The target is a tail assembly chaperone from Enterobacterales. The site bound by the antibody Fv considered here is an acidic stretch of strand and loop, with a few hydrophobic side chains and an adjoining helix.

Target sequence: MPKITVKEQSAPQPAASQEEKTVLTDSKGRHITLRELDPLEESRIFIAVGAANAANHTYMSGYAFPAAMVESIDDIDYQIPVNQAQIDGRLKHLGREGMLAIREYMIDAMKNAGLGASEDDVEQAAKN

Starting Fv: VH: QITLKESGPTLVKPTQTLTLTCTFSGFVLDIELVSVSWIRQPPGKALEWLASIDADDEKYNNPSLKSRLTVTKDTSKNQVVLTMTNMDPVDTATYYCARTVIHPDGTKSIAIWGQGTLVTVSS VL: DIQMTQSPSSLSTSVGDRVTITCRASQDISNYLAWYQQKPGKAPKLLIYAADLLRSGVASRFSGSGSGTDFTFTISSLQPEDVATYFCQQSYDDAFTFGQGTKLEIK

No experimental measurements stand behind the structures or binding outcomes described here; all are predictions. Numbering runs sequentially along each chain and follows no antibody scheme.

In the starting complex, target D75 forms a salt bridge with heavy R99 and lies against heavy A111 and I112, while heavy I2 meets target D74. Heavy L33 and V101 cover target I76, with L33 also reaching target H93, and heavy P104 rests on target D77 and Y78. Light Y49, L53, R55 and S56 together engage target E71, D75, D77 and Q79. Each design is compared with the current lead, initially this Fv.

The first design carries light R55→K in CDR-L2, and its predicted bond with the target is stronger than that of the starting Fv. Arginine lies against target D75 and forms a salt bridge with target D77. Lysine keeps the bridge, packs against D77 and donates a hydrogen bond to the D75 backbone. With the charge unchanged, the gain probably reflects how the smaller cationic group fits between the aspartates. This design becomes the current lead.

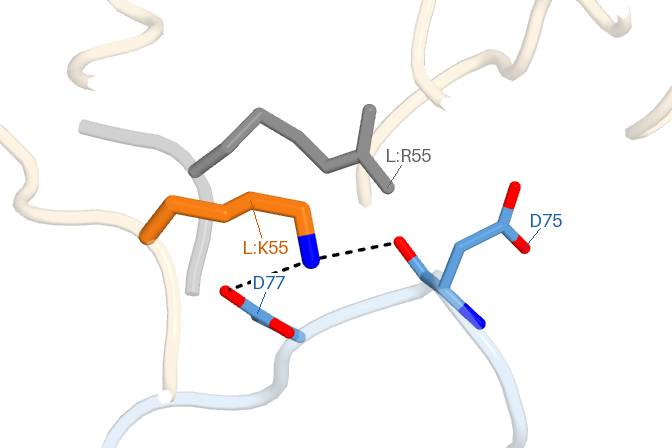
Light R55→K beside target D75 and D77, with the old side chain in gray, the new one in orange and target residues in blue. Here and below, any dashes link polar atoms that lie close in one sampled model; only those that persist from model to model count as bonds in the text.

For heavy I31→Y in CDR-H1, the computed result is improved binding. Isoleucine only grazes target H93, whereas the tyrosine ring lies against both target I76 and H93. The pose shifts, however, and heavy L33 loses its contacts with those same residues, so the gain cannot simply be read as added packing. The swap is carried forward.

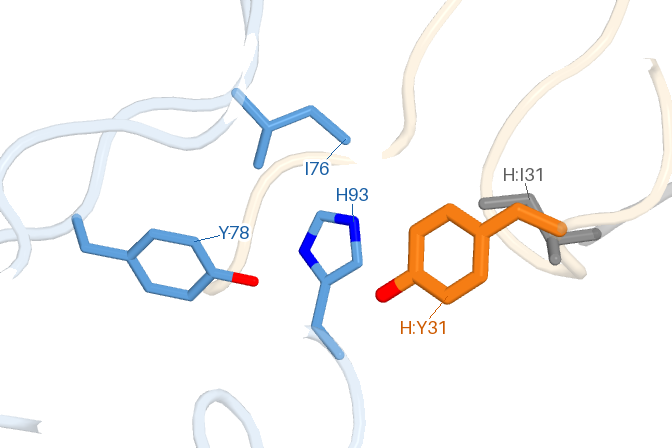
Heavy I31→Y with target I76, Y78 and H93.

Heavy R99→D/light L54→F is predicted to weaken binding greatly. In the current lead, heavy R99 of CDR-H3 pairs with target D75, and light L54 only brushes target D77. The variant yields no reliable pose. Placing a carboxylate beside D75 is a plausible cause, although this design does not separate the two swaps. Neither is kept.

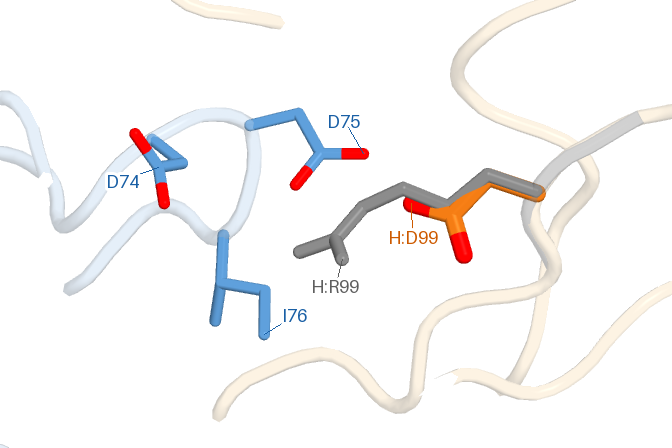
Heavy R99→D, overlaid on the earlier pose, with target D74, D75 and I76.

Upon heavy Y31→V, the modelled complex forms about as readily as before. Valine gives up the tyrosine contacts with target I76 and H93 and makes no steady ones of its own, but heavy L33 returns to both residues. The two arrangements appear to compensate for each other, suggesting that a ring is not required here. The current lead retains Y31.

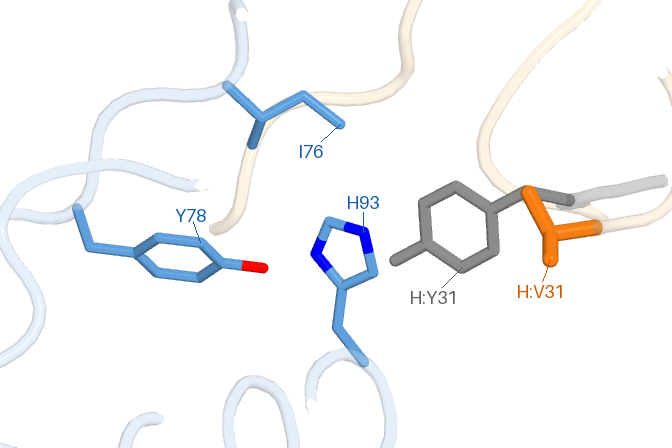
Heavy Y31→V with target I76, Y78 and H93.

Heavy V101→Q/A111→N pushes predicted binding sharply downward. In the current lead, these compact CDR-H3 residues sit against target I76 and D75, respectively, and after the swaps the Fv cannot be placed with confidence. Larger, polar amides may be hard to accommodate in such close packing, but the share of each swap is unknown. Both are dropped.

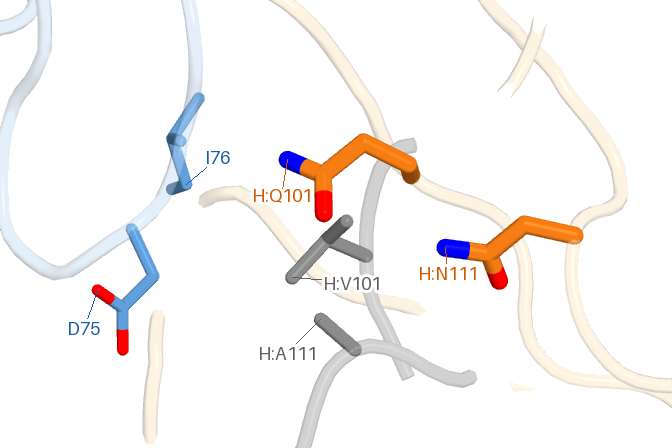
Heavy V101→Q/A111→N with target D75 and I76.

For the design carrying heavy I102→K/light S56→F, computed association is favored over that of the current lead. Light S56 hydrogen-bonds to target D77 through both a backbone and a side-chain contact. Phenylalanine preserves the backbone bond and spreads across target E71, D77 and Y78. Heavy position 102 has no persistent target contact with either side chain. The broader packing of the ring is thus the likelier explanation, though it is not tested alone. Both swaps enter the current lead.

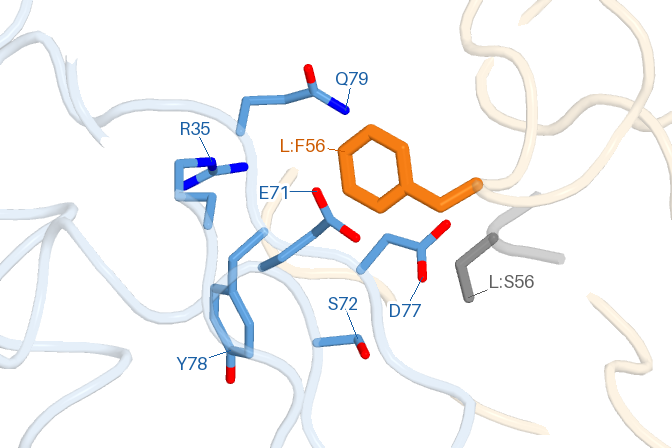
Light S56→F with target R35, E71, S72, D77, Y78 and Q79.

In the heavy V101→L/I112→L variant, the modelled bond with the target is far weaker than in the current lead. Heavy L101 reaches target D75 as well as I76, which valine already contacts, but heavy L112 keeps only a trace of the isoleucine contact with D75. The pose moves, and heavy A111 also comes away from D75. Both swaps conserve hydrophobicity, so side-chain shape seems to matter in this cluster. The current lead stands.

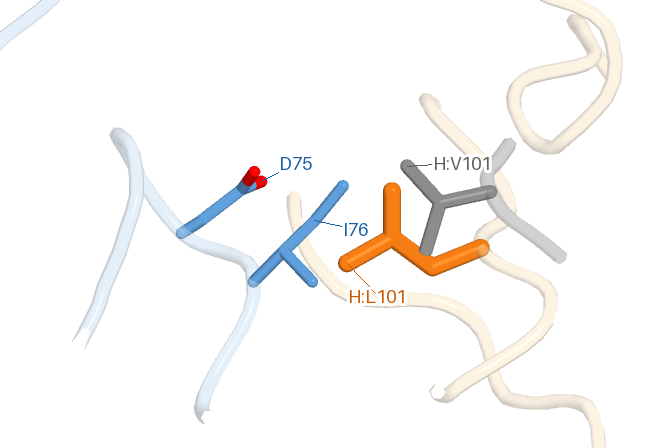
Heavy V101→L with target D75 and I76.

The prediction for heavy R99→H is much poorer binding. Arginine both packs against target D75 and pairs with its charge, whereas the histidine variant has no dependable pose. Histidine is shorter and mostly uncharged at neutral pH, so this single swap points to a need for the reach and charge of arginine. R99 stays.

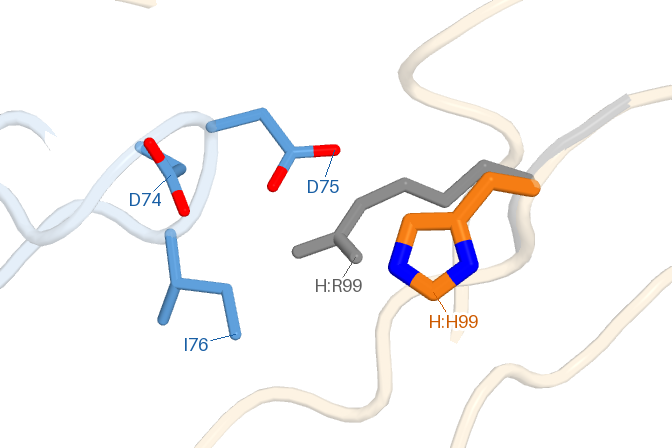
Heavy R99→H, overlaid on the earlier pose, with target D74, D75 and I76.

Heavy Y31→D is computed to strengthen binding. Tyrosine, which by now packs only against target H93, gives way to an aspartate that hydrogen-bonds to that histidine. Heavy L33 also regains target I76 and H93. Valine restores the same L33 contacts without a gain, albeit in an earlier background, so the hydrogen bond plausibly makes the difference. D31 joins the current lead.

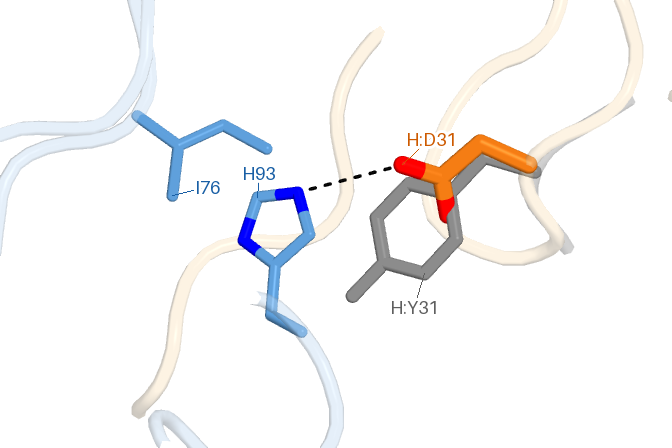
Heavy Y31→D with target I76 and H93.

Upon heavy D31→Q, the complex is expected to form far less readily. Aspartate hydrogen-bonds to target H93, while the longer, neutral glutamine gives no trustworthy placement. Loss of that bond may contribute, but tyrosine and valine are tolerated without it, so the contacts do not explain the size of the drop. D31 is retained.

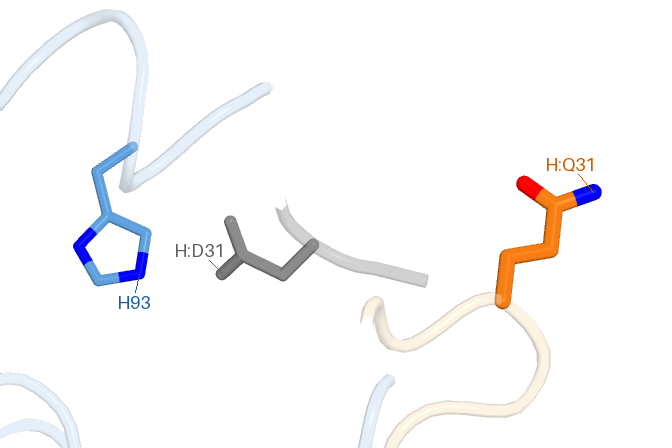
Heavy D31→Q, overlaid on the earlier pose, with target H93.

Heavy L33→V/I112→D drives modelled binding steeply downward. In the current lead, heavy L33 spans target I76 and H93 and heavy I112 rests against target D75, but the variant has no well-defined binding mode. Valine may be too short to span its partners, and aspartate may be repelled by D75. Either or both could be responsible, and neither is kept.

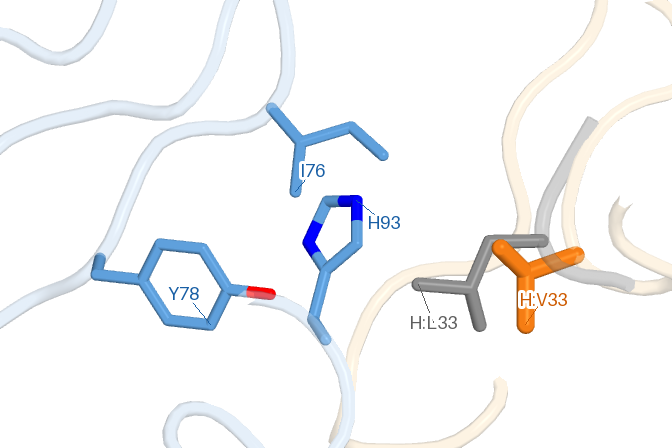
Heavy L33→V, overlaid on the earlier pose, with target I76, Y78 and H93.

For the design carrying heavy P104→A, predicted association is strongly disfavored relative to the current lead. At this stage the proline sits against target I76 and Y78, and with alanine the pose becomes uncertain. Proline offers a nonpolar ring and also restricts the backbone, so the swap may cost both packing and the shape of CDR-H3. P104 remains.

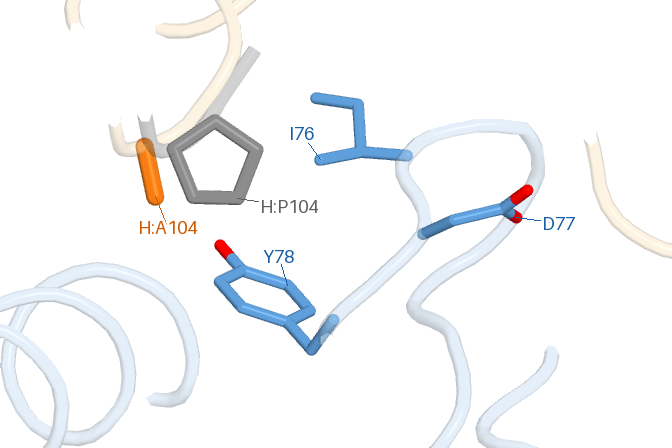
Heavy P104→A, overlaid on the earlier pose, with target I76, D77 and Y78.

In the heavy R99→Y variant, the computed bond with the target is much weaker than in the current lead. Tyrosine is large and can donate a hydrogen bond, but it cannot replace the salt bridge to target D75, and no convincing pose emerges. Together with the aspartate and histidine designs, this suggests that bulk or polarity is no substitute for a long cationic side chain. The swap is discarded.

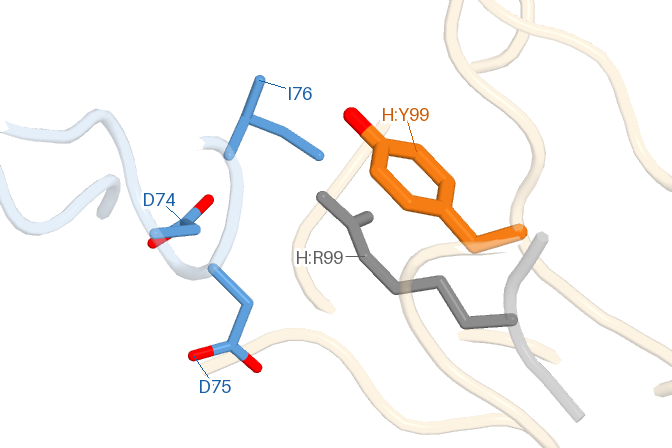
Heavy R99→Y with target D74, D75 and I76.

For light F56→L, the predicted result is essentially unaffected binding. Leucine keeps the packing against target E71 and D77 and the backbone hydrogen bond to D77, but does not reach target Y78. Neither that contact nor aromaticity therefore appears essential. The current lead keeps F56.

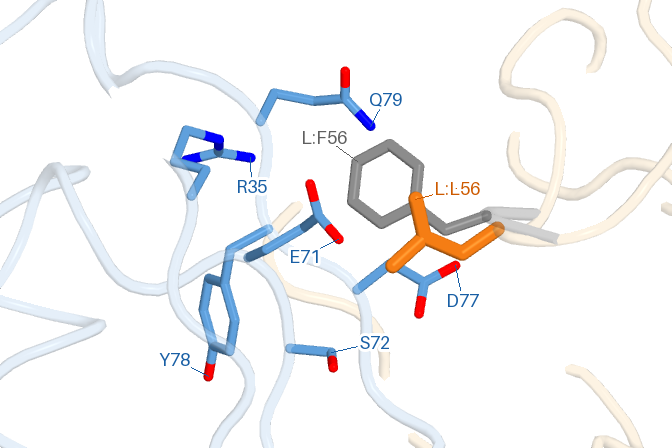
Light F56→L with target R35, E71, S72, D77, Y78 and Q79.

The best design overall combines heavy I31→D/I102→K with light R55→K/S56→F. It is predicted to bind far better than the starting Fv, and its interface is modelled with confidence. That interface also includes a salt bridge between heavy E32 and target K92, while the initial contacts of light Y49 and L53 no longer feature.

Final Fv: VH: QITLKESGPTLVKPTQTLTLTCTFSGFVLDDELVSVSWIRQPPGKALEWLASIDADDEKYNNPSLKSRLTVTKDTSKNQVVLTMTNMDPVDTATYYCARTVKHPDGTKSIAIWGQGTLVTVSS VL: DIQMTQSPSSLSTSVGDRVTITCRASQDISNYLAWYQQKPGKAPKLLIYAADLLKFGVASRFSGSGSGTDFTFTISSLQPEDVATYFCQQSYDDAFTFGQGTKLEIK

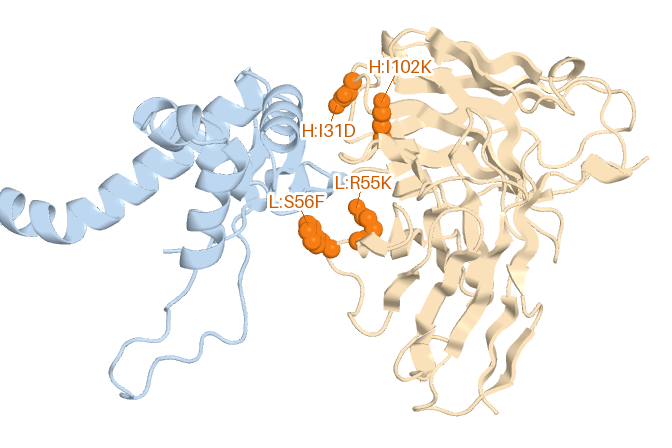
The whole final complex, with the target in pale blue, the binder in pale orange and side chains that differ from the start as orange spheres.

Against this target, the predictions favor a cation at each of two aspartates: arginine at heavy 99 for target D75, and lysine at light 55 for target D77. Around target D75, I76 and Y78, they favor closely fitted nonpolar residues, namely heavy L33, V101, P104, A111 and I112, although only P104 is tested alone. At the target helix, heavy D31 and E32 supply acidic partners for H93 and K92. Light 56 accepts a sizeable hydrophobic side chain, phenylalanine or leucine, with the backbone bond to target D77 intact, while any contribution from heavy K102 is unresolved. The predictions disfavor neutral or acidic replacements for heavy R99, glutamine at heavy 31, alanine at heavy 104, and paired swaps that add polarity to the nonpolar cluster or merely alter its shape.